Designing a helical minibinder against a nuclease-related domain protein

Our starting design is a 79-residue minibinder, two helices joined by a loop, and the modelling gives it no reliable position on its target, a nuclease-related domain-containing protein from Bacillota. All structures and binding effects here are computed estimates, and none has been tested by experiment.

The target sequence is: MPKGLTDLLAQAISDIYWTDERIGKYGEKLTERKLNLINLFGRKGKTLKNIYIPKDNGETSEIDLVYITAKGIFVLESKNYSGWIFGDAESHYWTSCLPNKTKNRFYNPLKQNCTHIKWLSSYMSQFSSIRIPMYSVIVFSERCELKKVPDDSKAVIICKRDSLYRKIRKIWDTLPD

The starting binder is: RRERRRRRRALRANEQALLILLAYALQQQKKMVKRFERKIDSSDEDDETKKRAKRYLKEVKKQLDEALEEVARAERRNQ

Here is the predicted structure of the unmutated complex.
């Protein structure tokens, strides 16, 4: 049985992330070694589902799931498609190709989630100039195969649900132990 | 009229959820700052480096406390 998202995120390792502007106010930059001391702490998070973020036009943007940790906020967008999934980072649409050759197009989930993160960041900026790191996570059902999708990046994960834990842990493991 | 009242209630509940999210995120950052302060104290860094890092973290804690205060004010306005 695959691990649930809650189980995975409860064990995630998180860091405090500081903007360059904050570091520069001392006229001196903290060394990477000092910042890495924070990386050795605490693996807790809180999950909120189906939240609506206000946009600048009075409408709202719905976020499927947010996982809040000391390392930052993971913003998750779930896609329930089957078949083979094809897409790239820049196209407006991705494609689901079923075994019967039927093709379904859907809006690029990276662009969709980037918009969610944009508005969440805008909302939070009302309260603080401190920028909390945010990570984009696109989660597909096990009914599909990710045939051609963009590679993960520093802040972006594209995966199927069963690999979510491993992918989040991989971001964690990019830091020195 | 009933629909309008229901929508207003839903909007307030959603705003409360967003404020809870933000408060939790800020509190997590504050806890990590406190843990980092303890790690600095036990580290091998020289005294001047430790003092500068702690001064920076003290300023960050102040900003986090101010942000939490703003969130609390927003929560009270939202009832």
């Amino acid at each position: 049985m695959p691990k649930g998202l809650t189980d995975l995120l409860a064990q995630a390792i998180s860091d405090i992330y500081w903007t360059d502007e904050r570091i520069g106010k001392y006229g001196e930059k903290l060394t990477e070694r000092k910042l890495n001391l924070i990386n050795l702490f605490g693996r807790k998070g809180k999950t909120l589902k189906n939240i609506y973020i206000p946009k600048d036009n009075g409408e709202t943007s719905e976020i499927d799931l947010v996982y809040i940790t000391a390392k930052g906020i993971f913003v998750l967008e779930s896609k329930n498609y089957s078949g083979w999934i094809f897409g790239d980072a820049e196209s407006h649409y991705w494609t689901s190709c079923l075994p019967n050759k039927t093709k379904n197009r859907f809006y690029n989930p990276l662009k969709q989630n980037c918009t969610h993160i944009k508005w969440l960041s805008s909302y939070m900026s009302q309260f603080s100039s401190i920028r909390i790191p945010m990570y984009s996570v696109i989660v597909f059902s096990e009914r599909c195969e990710l045939k051609k999708v963009p590679d993960d990046s520093k802040a972006v994960i594209i995966c199927k649900r069963d690999s979510l834990y491993r992918k989040i842990r991989k971001i964690w493991d990019t830091l020195p132990d | 009229r009933r629909e309008r009242r229901r929508r207003r209630r839903a909007l307030r509940a959603n705003e409360q959820a967003l404020l809870i999210l933000l408060a939790y995120a800020l509190q997590q950052q504050k806890k990590m700052v406190k843990r980092f302060e303890r790690k600095i104290d036990s580290s091998d860094e020289d005294d001047e480096t430790k003092k500068r890092a702690k001064r920076y973290l003290k300023e960050v804690k102040k900003q986090l406390d101010e942000a939490l205060e703003e969130v609390a004010r927003a929560e009270r306005r939202n009832q």

At each step, substitutions are made in the running best and the result is compared with it.

1. We begin with L18I in the binder's first helix, which is predicted to be damaging. Isoleucine keeps the size of leucine but branches next to the backbone, which generally suits a helix less well. Neither version settles on the target, so contacts cannot explain the result.

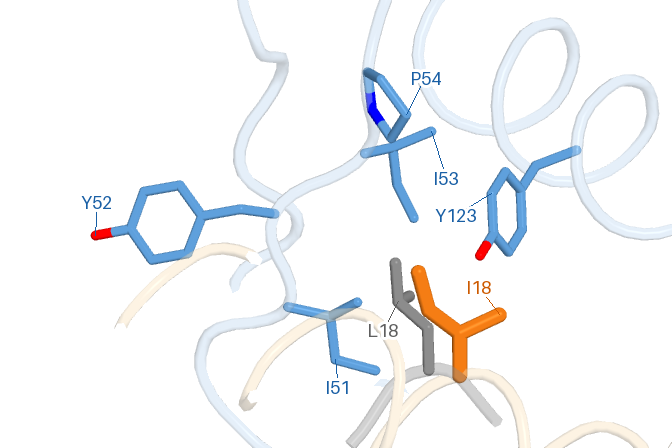
L18I is shown near target I51, Y52, I53, P54 and Y123, with the old side chain gray, the new one orange and the target's residues blue, as in all the close-ups. Throughout, dashed lines are the polar contacts of just the one model drawn; a bond that most other predictions lack is treated as absent in the text.

2. Next come V33D in the first helix, E45L in the loop and L57V in the second helix, and the calculation disfavors the set. It adds a charge to one helix, removes one from the loop and shortens a leucine. There is still no dependable pose, and we cannot single out a cause.

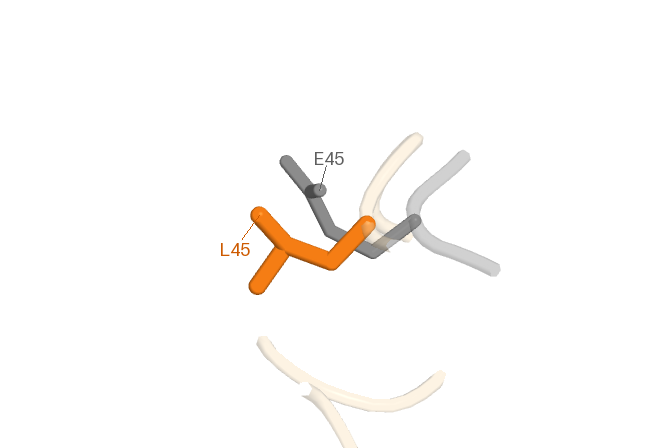
E45L is shown with the old binder laid onto the new pose and no target residue close enough to draw.

3. With L26F, Q28N and Q29N, all in the first helix, the binder is predicted to bind more weakly. A leucine becomes aromatic and two glutamines become shorter amides, but the placement remains too uncertain to interpret.

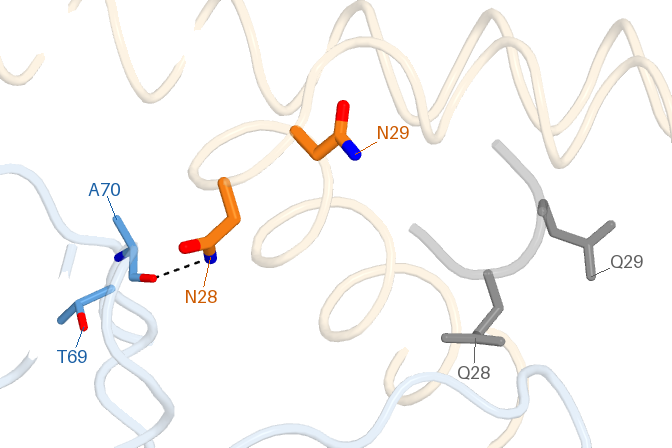
Q28N and Q29N are shown near target T69 and A70, with the old binder laid onto the new pose.

4. The combination of F36D in the first helix with L57Y and V71W in the second is predicted to be damaging. One aromatic ring gives way to an acid, and two appear elsewhere. Again there is no trustworthy interface to read, and the starting design remains the running best.

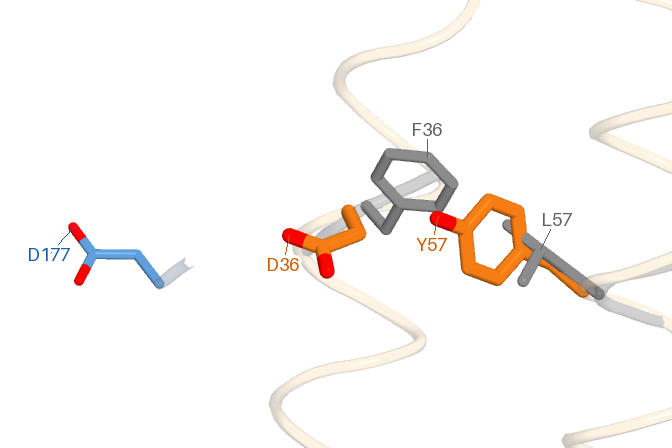
F36D and L57Y are shown with target D177, the old binder laid onto the new pose.

5. Now we take L26F alone, and it is predicted to bind far more tightly. With leucine the binder had no settled position. With phenylalanine it docks, the ring lying against target M124, F127, S128 and I132. A broad, rigid side chain plausibly fills this mostly hydrophobic patch well enough to anchor the helix. The same substitution was present in step 3, which suggests that one or both asparagines there cancelled its benefit. L26F is carried forward.

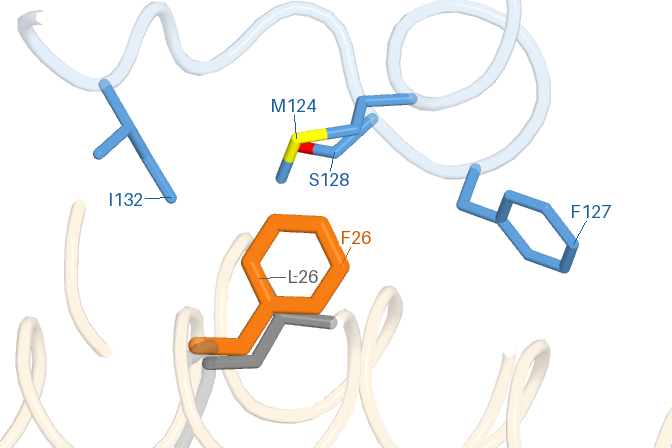
L26F is shown with target M124, F127, S128 and I132.

6. L22F and A25V in the first helix, together with E70Q in the second, are strongly disfavored by the calculation. Binder L22 already rests on target Y123, M124 and F127, and phenylalanine extends to L120 as well. Valine at 25 presses on target I73 and I132, which alanine only grazed, while position 70 stays at the fringe of target F127. But the neighbors pay: binder L21 loses target L120, Y24 loses G45, and F26 loses I132. The larger side chains may be crowding out existing contacts, though no single substitution is isolated.

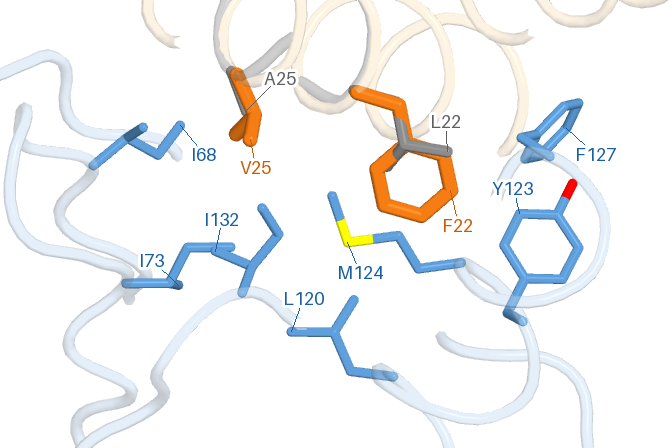
L22F and A25V are shown with target I68, I73, L120, Y123, M124, F127 and I132, the old binder laid onto the new pose.

7. Q63Y, in the second helix, is predicted to be severely damaging. The glutamine lies against target I130, in a loop, and with tyrosine the binder no longer has a reliable pose at all. Perhaps a stiff ring cannot fit where a flexible chain did, but we have no dependable structure to confirm that.

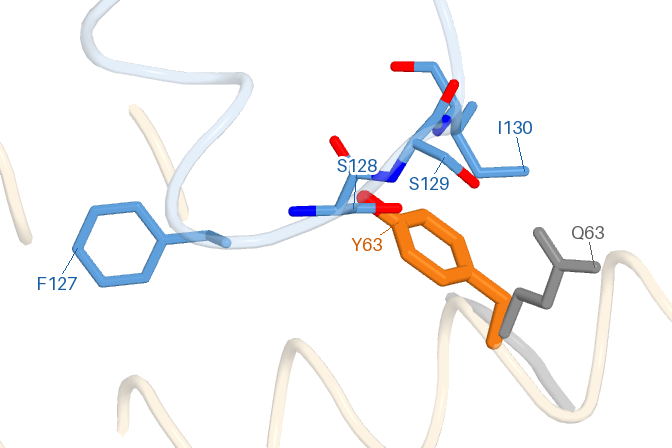
Q63Y is shown near target F127, S128, S129 and I130, with the variant laid onto the earlier design's pose.

8. One residue along, L64V is predicted to weaken binding. Both side chains touch target I130, but with valine, binder F26 loses target M124 and binder Q29 loses its hydrogen bond to the backbone of target A70. The longer leucine may help hold both helices at the proper angle.

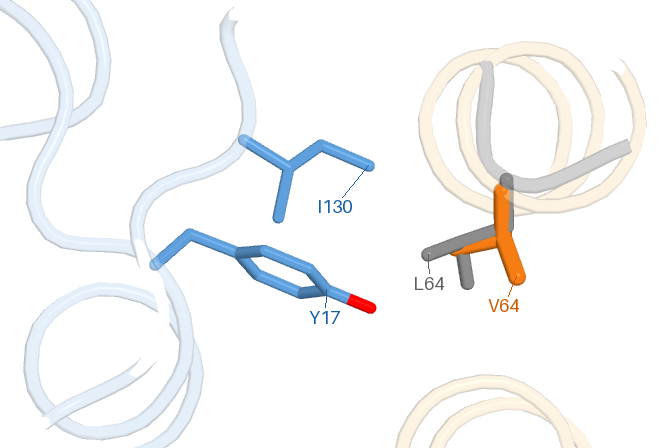
L64V is shown with target Y17 and I130, the old binder laid onto the new pose.

9. E70K, a charge reversal in the second helix, is predicted to be advantageous. Glutamate only brushes target F127, whereas lysine lies against it. Lysine's longer hydrocarbon stem is a likely reason, and a positive charge also suits an aromatic face better than a negative one. E70K joins L26F in the running best.

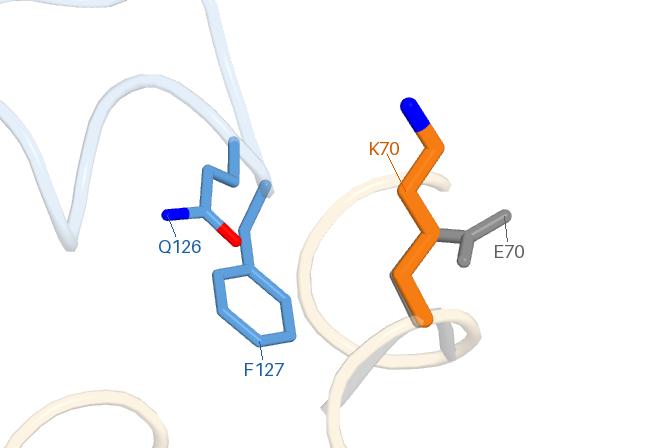
The binder's E70K is shown with target Q126 and F127.

10. M32R, in the first helix, is predicted to be tolerated, with little change either way. Methionine contacts target A70 and D177. Arginine keeps D177, gives up A70, and donates hydrogen bonds to the backbone of P176 and D177 at the end of the target chain. The polar gains may simply offset the lost packing and the cost of shedding water. The running best keeps methionine.

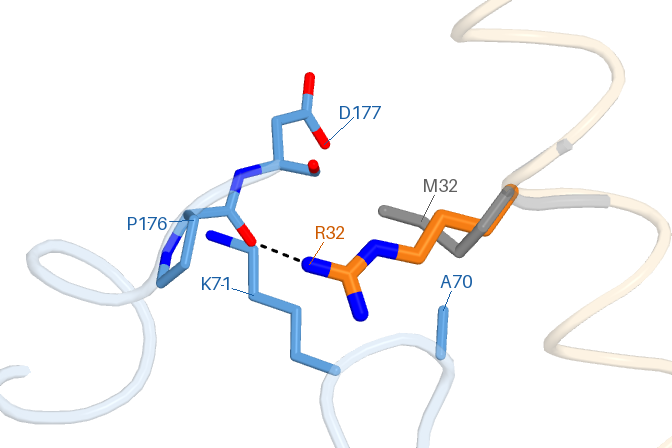
M32R is shown with target A70, K71, P176 and D177.

11. The calculation is essentially indifferent to A74M in the second helix. Alanine and methionine both reach target F127. Elsewhere, binder L21 trades target V66 for M124, L19 loses target F127, and E15 loses its hydrogen bond to target Y123. The extra bulk seems to rearrange the interface without improving it, and alanine stays.

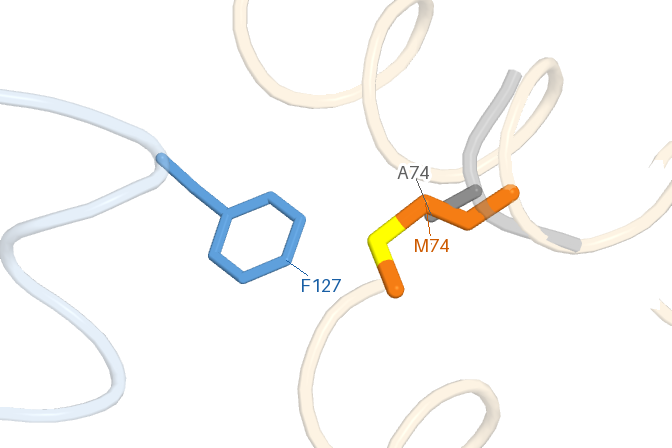
A74M is shown with target F127.

12. Returning to binder position 70, we find K70R predicted to bind about as tightly as the running best. Arginine keeps the packing on target F127 and adds a hydrogen bond to its backbone, while binder K39 comes up against target D177. The feature shared with lysine, a long chain with a positive tip, appears to be what counts. Lysine is retained.

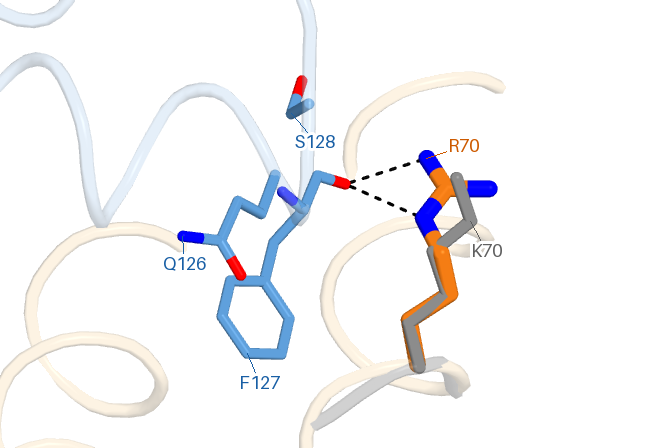
K70R is shown with target Q126, F127 and S128.

13. L22V, Q28F and M32R, all in the first helix, are together favored by the calculation. Valine keeps leucine's contacts with target Y123, M124 and F127. Glutamine 28 touched target T69 and A70, and phenylalanine spreads further, over K44, G45, K46 and I68. Arginine 32 keeps methionine's packing and hydrogen bonds to the backbone of target A70, P176 and D177. Binder L21 gains target I51, although N14 loses its backbone hydrogen bond to target Y52, I20 loses target K46, and Y24 loses target G45. Since M32R alone was neutral, the broad new ring is an appealing explanation, but the valine or the combination could be responsible. All three are carried forward.

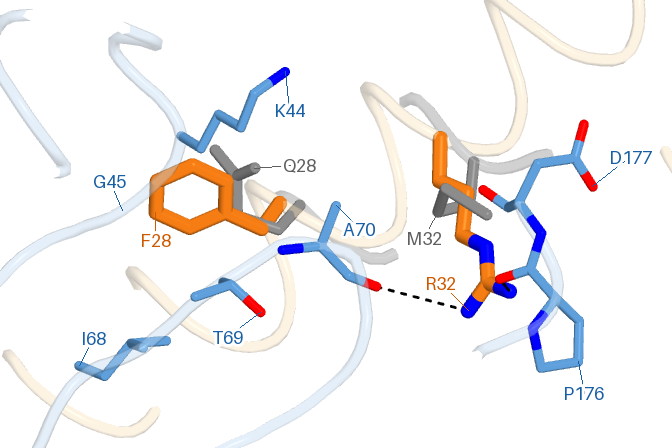
Q28F and M32R are shown with target K44, G45, I68, T69, A70, P176 and D177.

14. For A17H, in the first helix, the prediction is essentially unchanged binding. Alanine skims target L48 and I51, and histidine makes fuller contact with I51. Binder A25 and A67 also settle against target I73 and F127, respectively. The contacts do not explain why this brings no gain, and alanine stays.

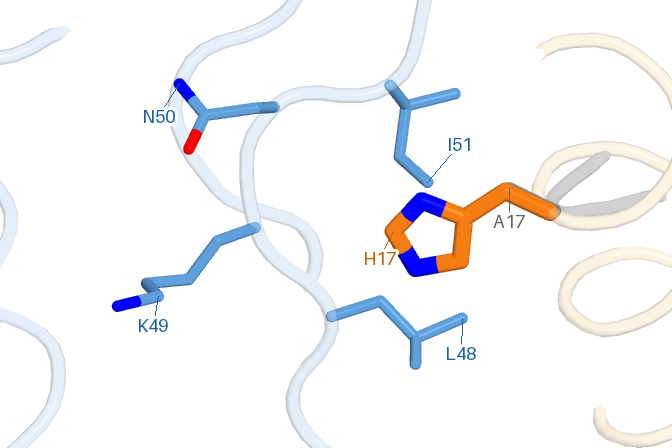
A17H is shown with target L48, K49, N50 and I51.

15. E15D and L19F in the first helix, with V71L in the second, are predicted to be damaging. Aspartate, being shorter, lacks glutamate's hydrogen bond to target Y123. Leucine 19 lay on target F127, but phenylalanine only grazes Y123. Binder position 71 keeps its contact with F127. Elsewhere, binder N14, I20 and A67 gain contacts, while L18, V22 and F28 lose target I53, M124 and K46, respectively. A looser hold on the target helix bearing Y123 and F127 is a plausible cause, though the three effects cannot be separated.

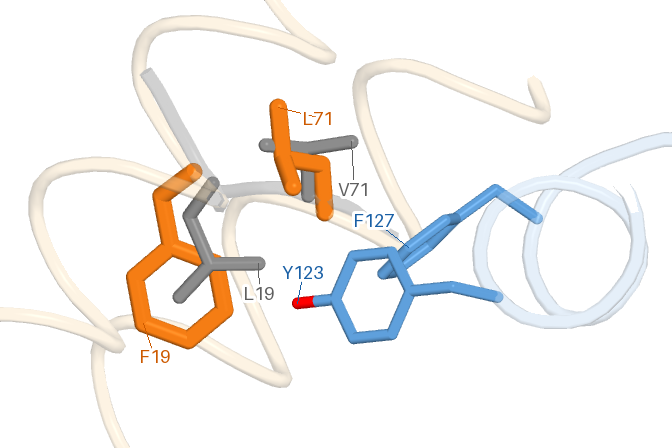
L19F and V71L are shown with target Y123 and F127.

16. A67G, in the second helix, is predicted to be tolerated. Alanine only lightly touches target F127 and S128, and glycine still skims F127. Binder N14 and F36 pick up contacts as L21, F26 and F28 each shed some. The methyl group apparently contributes little, but with no gain the running best keeps it.

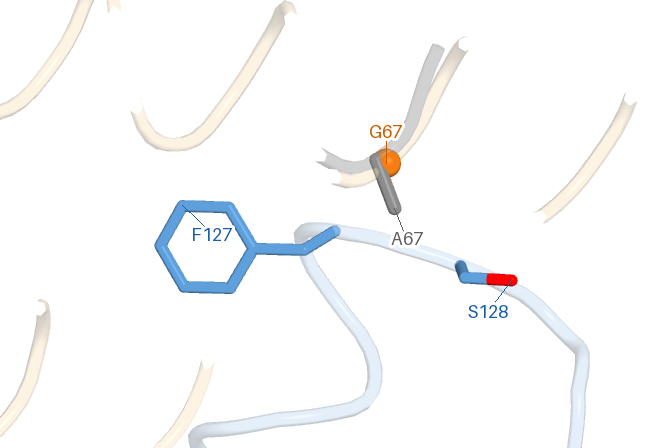
A67G is shown with target F127 and S128.

17. N14K, in the first helix, is neither favored nor disfavored by the calculation. Both side chains rest on target Y52, and binder L21 loses target L120. This position seems to accept either polar residue, and asparagine stays.

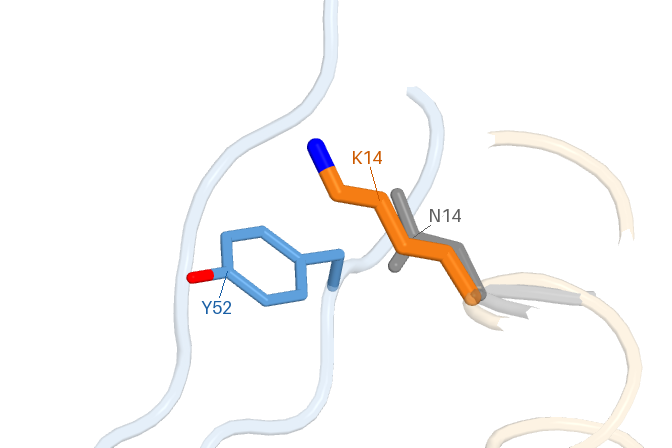
N14K is shown with target Y52.

The best design overall is the one from step 13, carrying L22V, L26F, Q28F, M32R and E70K. It has a confidently modelled interface and is predicted to bind far more tightly than the starting design.

Its sequence is: RRERRRRRRALRANEQALLILVAYAFQFQKKRVKRFERKIDSSDEDDETKKRAKRYLKEVKKQLDEALEKVARAERRNQ

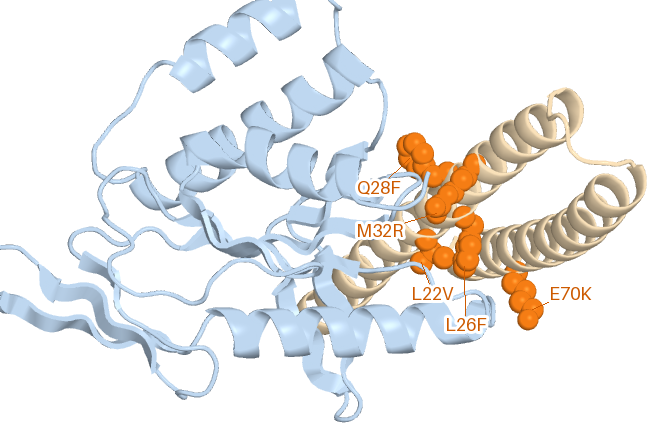
The whole final complex is shown with the target pale blue, the binder pale orange and the side chains that differ from the start as orange spheres.

So what does this target want? The predictions favor a hydrophobic helix face laid across its strands and the helix running from L120 to F127. The clearest preference is for phenylalanine at binder position 26, against target M124, F127 and I132. Aliphatic binder residues L18, L19, L21 and V22 continue that surface, while the rings of Y24 and F28 cover target K46 and I68. From the second helix, the models favor a long, positive side chain at 70, beside V71 on target F127, with Q63 and L64 kept against target I130.

Polar groups finish the edges in the model. Binder E15 hydrogen bonds to target Y123, Q29 and R32 engage the target backbone, and K39 forms a salt bridge with target D177. Binder positions 14, 17, 67 and 74 accepted the alternatives tried, without benefit.

The predictions argue against tyrosine at binder position 63 and valine at 64. Less certainly, because these came in groups, they also argue against added bulk at 19, 22 and 25, and against shorter side chains at 15, 28 and 29. Above all, they favor contacts that leave their neighbors' packing largely intact, since extra contacts alone often brought no predicted gain.